# A minibinder against a DinB superfamily protein

The binder covers a mostly helical surface of a DinB superfamily protein from *Mucisphaera calidilacus*, where small and hydrophobic residues lie among polar and charged ones.

Target sequence: MLAEFKQTLLTGWNANGDYAQRLVADLKEDQWTHQPGPGMNHPAWVLAHLTAYLDVLEQLLTGGTPADPKDHPFGMQSKPESDLGIYGTPEALVAAYVKGHEAVAGALENADEAAIQRAMPIERWTGRFPKVGDLLGYVMLVHEATHLGQLSAWRRVQGLPSV

The 70-residue binder meets this surface with two helices and the loop between them.

Starting sequence: SKEERIEELIQEINIQALQIEGFLQGFYYYANPGGGSIPFDKDDVRYLELLFEVLRSTMKELIEVLEEED

Computed backbone of the complex, before any changes:
Amino acid sequence: MLAEFKQTLLTGWNANGDYAQRLVADLKEDQWTHQPGPGMNHPAWVLAHLTAYLDVLEQLLTGGTPADPKDHPFGMQSKPESDLGIYGTPEALVAAYVKGHEAVAGALENADEAAIQRAMPIERWTGRFPKVGDLLGYVMLVHEATHLGQLSAWRRVQGLPSV
Amino acid sequence: SKEERIEELIQEINIQALQIEGFLQGFYYYANPGGGSIPFDKDDVRYLELLFEVLRSTMKELIEVLEEED
């Protein structure tokens, strides 16, 4: 039951994490904020945005009360900026994403039933996700895969090779 | 219980399908504005094949549970 719930999430989570790293592994620094079309999410924004959600997930799973990611500087209302300096170096972005992604996996592995059944501390999510466990599939798997699809399309519209 | 296991498997299938749909929605967010199409490459297909393999495995388990004699 709990172990099978965790395994289902971790299987999709690990597929996402591996694919994300492949999607950015061959990028030159000047590509990280390039927008082939107006408003297109670029790799620096995508990793910074996903990493913001990694911090939220880890806190939710370990008993923290994170701020709503809606209000994060790289949250859902943020726009991709052309200055790479606000995101940091590509190496730092990848390192933060990988570290945070692994920390979420570890937090999930260590979570007990009480952590999964914990009432949602983020008000905006209480209606859709009354308990922390109710949010995990959507944010870990669906939200992340959506942004990976955006990143894959970003590569394809430029004619970049497969990864 | 058998009933609890069925409910778990249905929820697993739902989220696995939504992961695939999420990728496609994200991909086509940029791919649609001129009516043109952007082909998947082999690594997109590899990622999708992994996700579909997991989904099919979960569906097979559900079918087996539903076919069990009580």
């Amino acid at each position: 039951m709990l172990a099978e719930f965790k395994q289902t999430l971790l299987t999709g989570w690990n597929a996402n994490g591996d694919y994300a790293q492949r999607l950015v592994a061959d990028l030159k620094e000047d590509q990280w904020t390039h927008q082939p079309g107006p408003g297109m999410n670029h790799p620096a924004w995508v990793l910074a945005h996903l990493t913001a959600y990694l911090d939220v997930l880890e806190q939710l799973l370990t008993g923290g009360t994170p701020a709503d990611p809606k209000d994060h500087p790289f949250g859902m209302q943020s726009k991709p900026e052309s200055d790479l300096g606000i995101y940091g170096t590509p190496e730092a972005l990848v390192a933060a994403y990988v570290k945070g992604h692994e920390a979420v996996a570890g937090a999930l592995e260590n979570a007990d039933e009480a952590a999964i059944q914990r009432a949602m501390p983020i008000e905006r999510w209480t209606g859709r996700f009354p308990k922390v466990g109710d949010l995990l599939g959507y944010v870990m798997l669906v939200h992340e895969a959506t942004h990976l699809g955006q990143l894959s399309a970003w590569r394809r519209v430029q004619g970049l090779p497969s990864v | 219980s058998k009933e609890e296991r069925i409910e778990e498997l249905i929820q697993e299938i739902n989220i696995q399908a939504l992961q695939i749909e999420g990728f496609l929605q994200g991909f086509y967010y940029y791919a649609n504005p001129g009516g043109g199409s952007i082909p998947f490459d082999k690594d997109d297909v590899r990622y999708l094949e992994l996700l579909f393999e997991v989904l099919r495995s979960t569906m097979k388990e559900l079918i087996e549970v539903l076919e069990e004699e009580d």

All structures and outcomes here are computed, with no measurement behind them. Each mutant is made from, and compared with, the best design so far, called the template. Replacements are always in the binder.

## Helix 1 and the middle of helix 2

The first mutant has Q to T at position 19 in helix 1, where glutamine touches target L141 and hydrogen-bonds to N16 and the G12 backbone. The result is a predicted gain, and T19 is kept. Threonine gives up both bonds and rests against target L141 and V142, so a compact, branched side chain probably suits this hydrophobic patch.

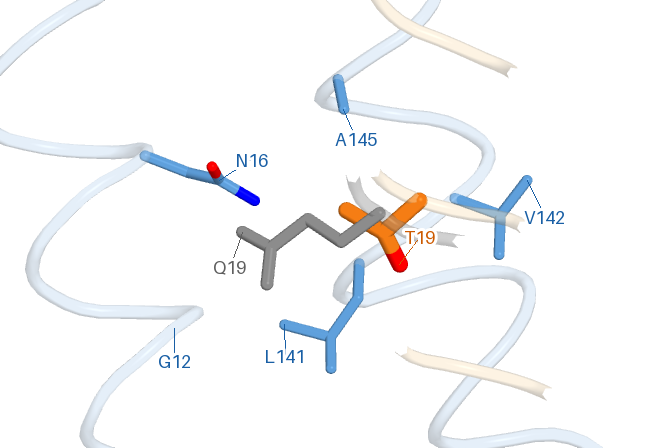
Q to T at position 19 (old side chain gray, new orange), with target G12, N16, L141 and V142 in blue. The close-ups each come from a single predicted structure, whose polar contacts are dashed; the text follows the consensus of the predictions, so the two can differ.

R to Y at position 5 is paired with Y to F at position 47. The arginine forms a salt bridge with target E4, while the tyrosine bonds to target N16 and leans on Y19. The pair underperforms severely in silico. The binder cannot be placed reliably, and either replacement could be responsible.

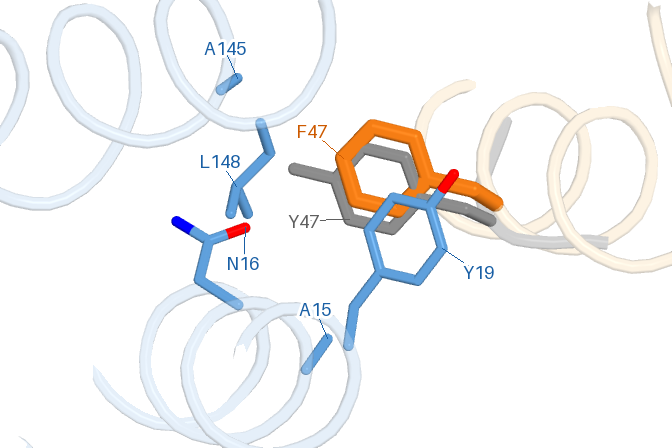
Y to F at position 47, overlaid on the template's pose near target N16 and Y19.

Next come E to L at position 8, which grazes target M1, and Y to D at position 30, which contacts target M40 and Q150 and hydrogen-bonds to N41. The predicted loss is large. The binder adopts another pose, with its L8 against target S162 and its D30 lacking a steady partner. Losing the ring's packing may contribute.

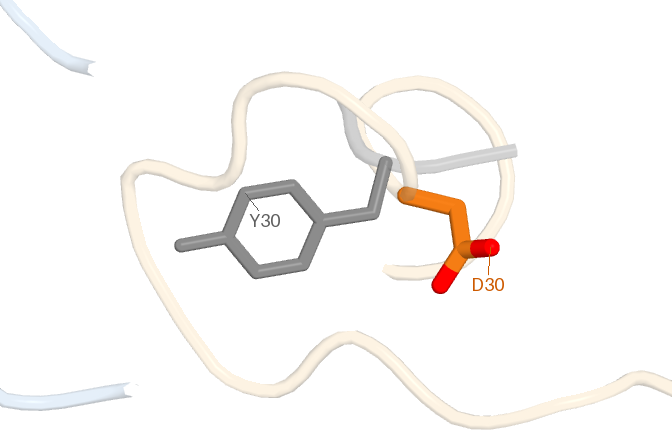
Y to D at position 30, with the template overlaid on the mutant's pose.

In helix 2, D to L at position 43 accompanies Y to L at position 47. The aspartate touches target S162 and bonds to the V163 backbone, and the tyrosine engages target N16 and Y19. This mutant is far inferior by the score. No dependable pose emerges, perhaps because leucine side chains can supply neither hydrogen bond.

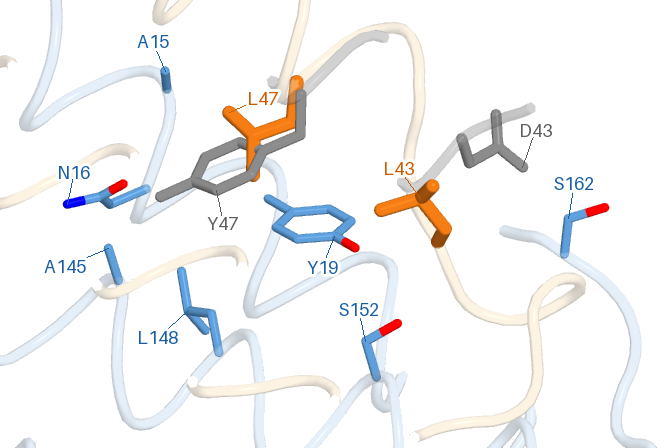
D to L at position 43 and Y to L at position 47, overlaid on the template's pose near target N16, Y19 and S162.

Another mutant combines L to Q at position 18, beside target V142, with I to V at position 38, beside target R156 and V157. The prediction is essentially unchanged, and the template stays. Glutamine still meets V142 and valine retains R156, suggesting some tolerance at both sites.

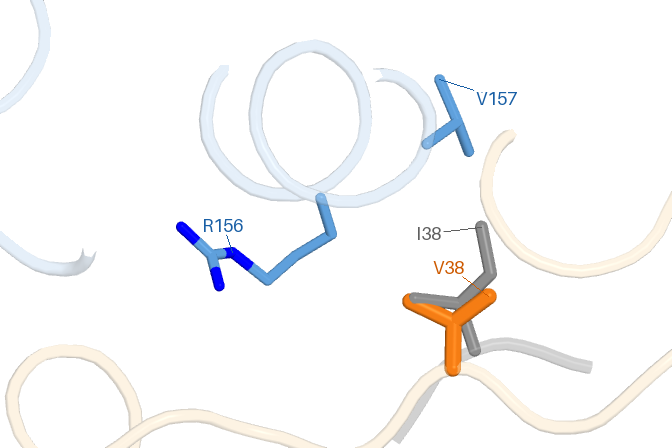
I to V at position 38, with target R156 and V157.

Y to F at position 47 is then made alone, at the residue contacting target N16 and Y19. It is expected to hurt greatly, and yields no reliable pose. Phenylalanine lacks only the hydroxyl, which points to the N16 hydrogen bond as important. This replacement could by itself account for the earlier loss alongside position 5.

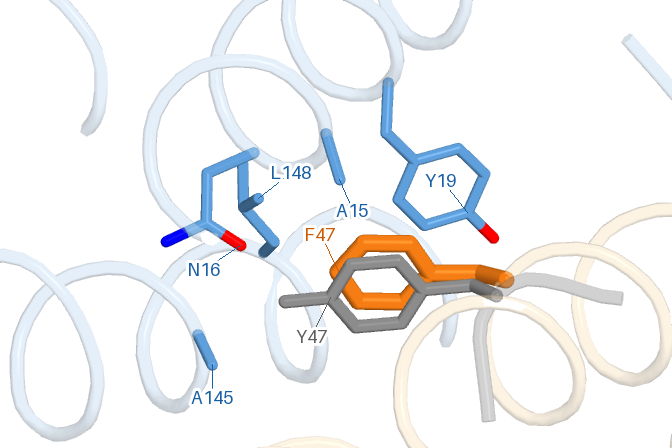
Y to F at position 47, with target N16, Y19 and L148.

## The ends of the interface

E to Y at position 8 comes with P to L at position 39. The old residues only brush target M1 and R156, respectively. The mutant underperforms in silico. Tyrosine lies against target M1 and F5 and bonds to the F5 backbone, while leucine remains peripheral. The salt bridge from binder R5 to target E4 disappears, but the contacts give no clear explanation.

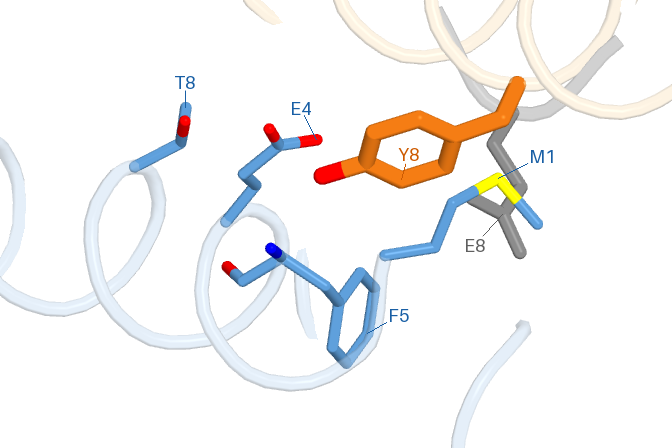
E to Y at position 8, with target M1, E4 and F5.

Around the binder's loop, G to I at position 34 joins D to Q at position 41. The glycine has no stable contact, and the aspartate touches target S162 and forms a salt bridge with R156. The predicted gain is large, and both enter the template. Isoleucine reaches target V157, glutamine stays against R156, and binder D43 now pairs with R156 and hydrogen-bonds to target Y19. Added hydrophobic contact and the rearranged polar network may both help, though their effects cannot be separated.

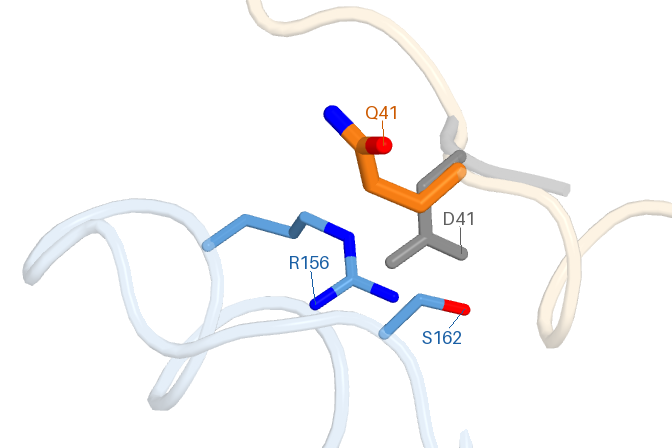
D to Q at position 41, with target R156 and S162.

K to Q at position 42 alters a residue that skims target S162. It is neutral in silico and is not kept. Glutamine is equally marginal, so the charge here probably matters little.

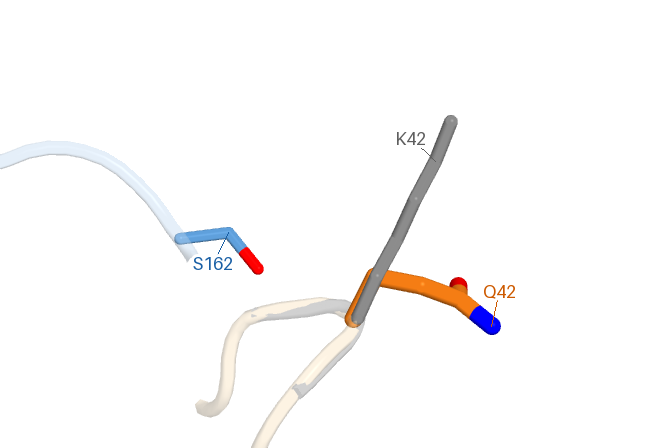
K to Q at position 42, with target S162.

The following mutant carries Y to T at position 30 and E to H at position 61. The tyrosine now rests on target M40 and Q150, and the glutamate sits near the like-charged target E4. The pair is superior by the score and is carried forward. Threonine keeps both contacts and adds target A153, while histidine touches target M1 and hydrogen-bonds to E4. Relief of charge repulsion, a closer fit at position 30, or both could explain the gain.

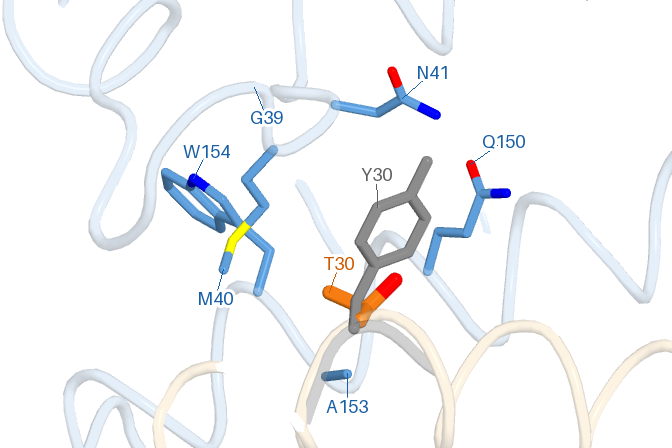
Y to T at position 30, with target M40, Q150 and A153.

E to L at position 8, at the fringe of target M1, returns with S to N at position 37, which has no regular partner. The mutant is level with the template and is set aside. Leucine meets target M1 and F5, but binder L9 and E12 lose their respective contacts with those residues, possibly an even trade. Asparagine remains unengaged.

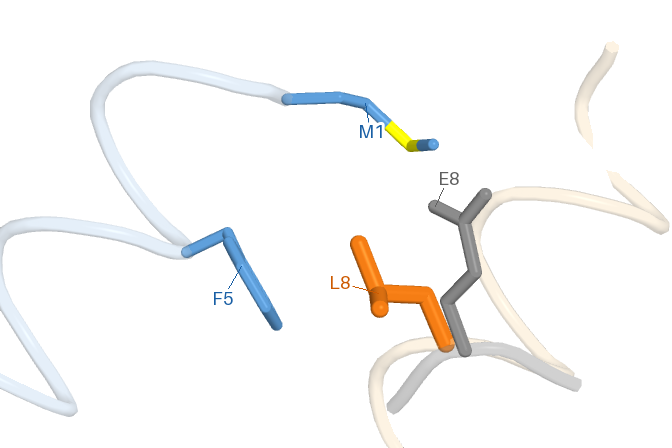
E to L at position 8, with target M1 and F5.

The same E to L at position 8 is combined with R to A at position 5, whose arginine now lies against target M1. No real change is predicted, and neither is retained. Alanine still touches M1, and leucine again takes over target F5 from binder E12. These neutral results suggest that aspartate at position 30 drove the earlier change of pose, although that template was different.

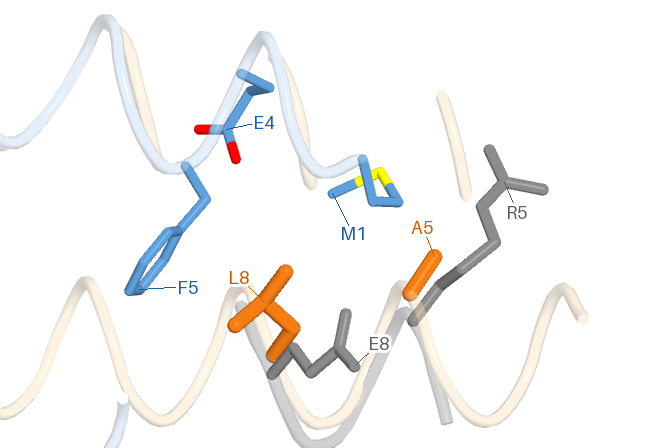
R to A at position 5 and E to L at position 8, with target M1, E4 and F5.

E to L at position 12 changes a residue resting on target F5. The outcome is comparable by the score, so the template stands. Leucine adds target T8, while binder I15 shifts from target Y138 and V142 to L141, which may offset any benefit.

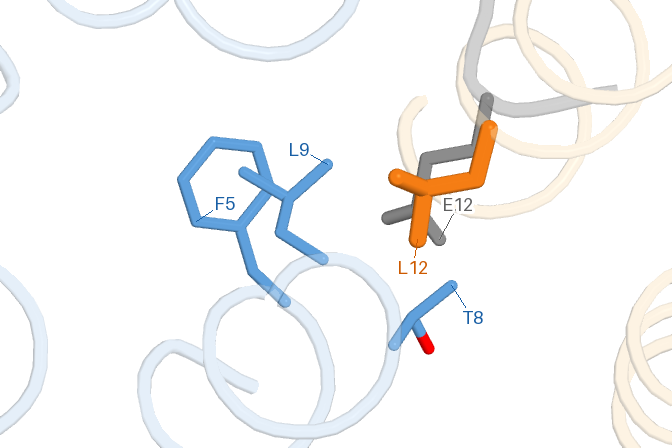
E to L at position 12, with target F5 and T8.

## The aromatic center

F to D at position 27 is made with A to L at position 31. The phenylalanine covers target G149, S152, A153 and R156, and the alanine lightly meets target A153 and V157. A large predicted loss follows, with no trustworthy pose. Burying a charge where the ring lay is a plausible cause, but crowding by leucine is also possible.

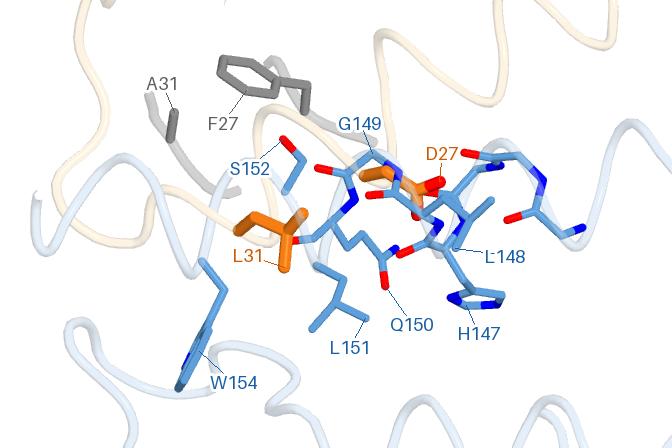
F to D at position 27 and A to L at position 31, overlaid on the template's pose near target G149, Q150 and S152.

Y to H at position 47 replaces the ring that bonds to target N16 and now contacts target Y19 and L148. It is expected to hurt, though less than phenylalanine does. Histidine preserves the N16 bond and touches target A15 and Y19 but not L148, and binder F23 loses target S152. The smaller ring seems to supply the bond while filling the site less well.

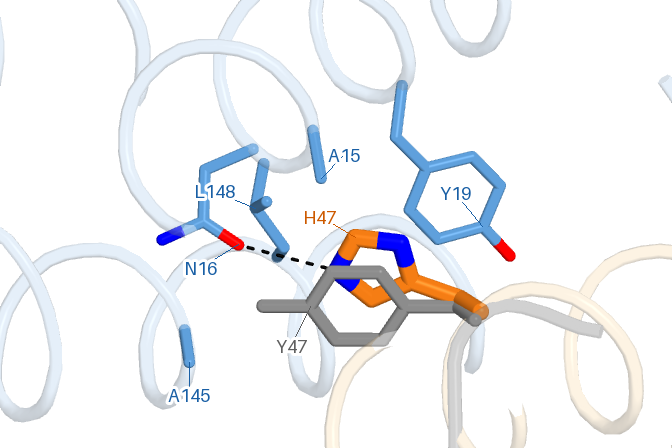
Y to H at position 47, with target A15, N16, Y19 and L148.

Y to E at position 47 starts from the same tyrosine contacts. The mutant is far inferior by the score. Glutamate touches only target Y19, which loses its contact with binder F23 and its hydrogen bond to binder D43. A flexible acid apparently substitutes for neither ring nor hydroxyl.

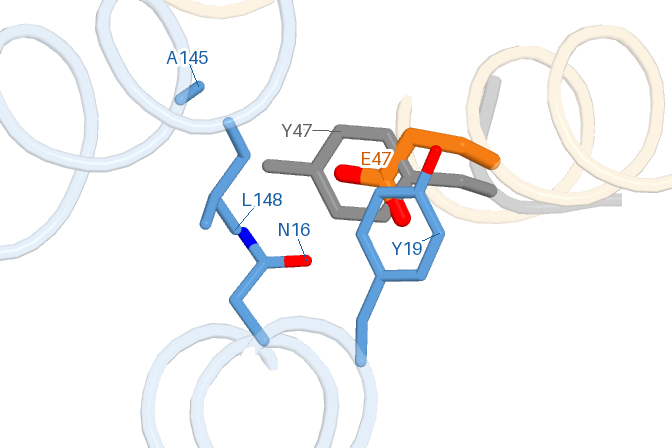
Y to E at position 47, with target N16, Y19 and L148.

A to E at position 31, near target A153 and V157, is coupled with Y to L at position 47, against target N16, Y19 and L148. The pair underperforms sharply in silico, and its placement is uncertain. Leucine's inability to bond to N16 fits the other results at this position, although glutamate may add its own penalty.

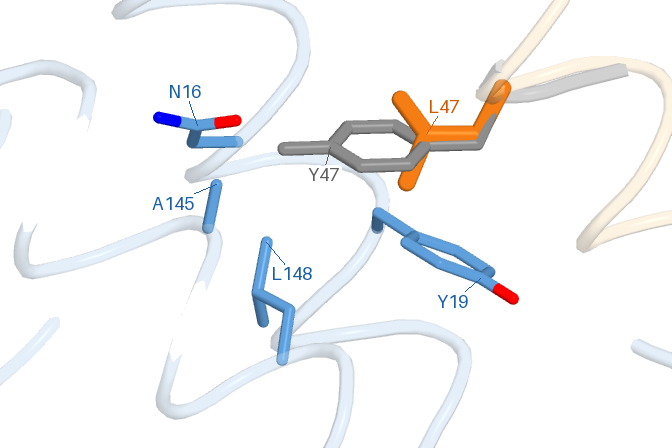
Y to L at position 47, overlaid on the template's pose near target N16, Y19 and L148.

## The whole interface

The best design carries T19, T30, I34, Q41 and H61. It is far superior to the start by the score, and its interface is predicted with confidence.

Final sequence: SKEERIEELIQEINIQALTIEGFLQGFYYTANPIGGSIPFQKDDVRYLELLFEVLRSTMKHLIEVLEEED

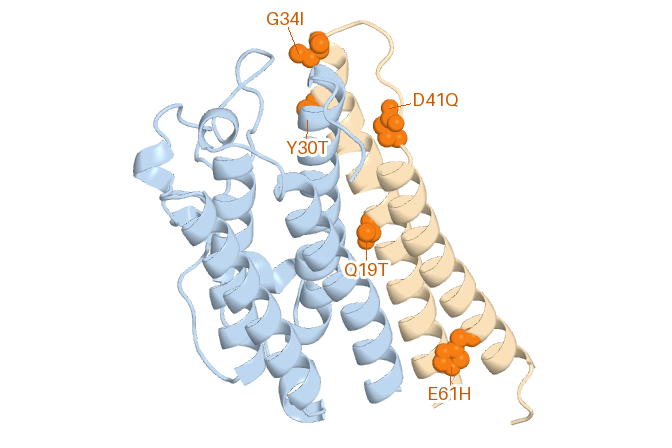
The final complex, with the target pale blue, the binder pale orange and side chains that differ from the start as orange spheres.

The predictions favor an uncharged, largely hydrophobic face on helix 1. Binder I15, L18 and a compact T19 cover the patch around target V142, while binder F23 and F27 lie over target G149 and S152. Toward the ends, they favor a hydrophobic I34 against target V157 together with a neutral Q41, and a small T30 together with an H61 that bonds to target E4, each supported only as a pair.

On helix 2, the modelled interface uses the acidic D43 and D44 to engage target Y19 and R156. The clearest preference is for tyrosine at position 47, which combines a large ring with a hydrogen bond to target N16. The predictions argue against removing either feature and, less directly, against aspartate at positions 27 or 30. Extra hydrophobic bulk at positions 8 and 12 brings no predicted gain.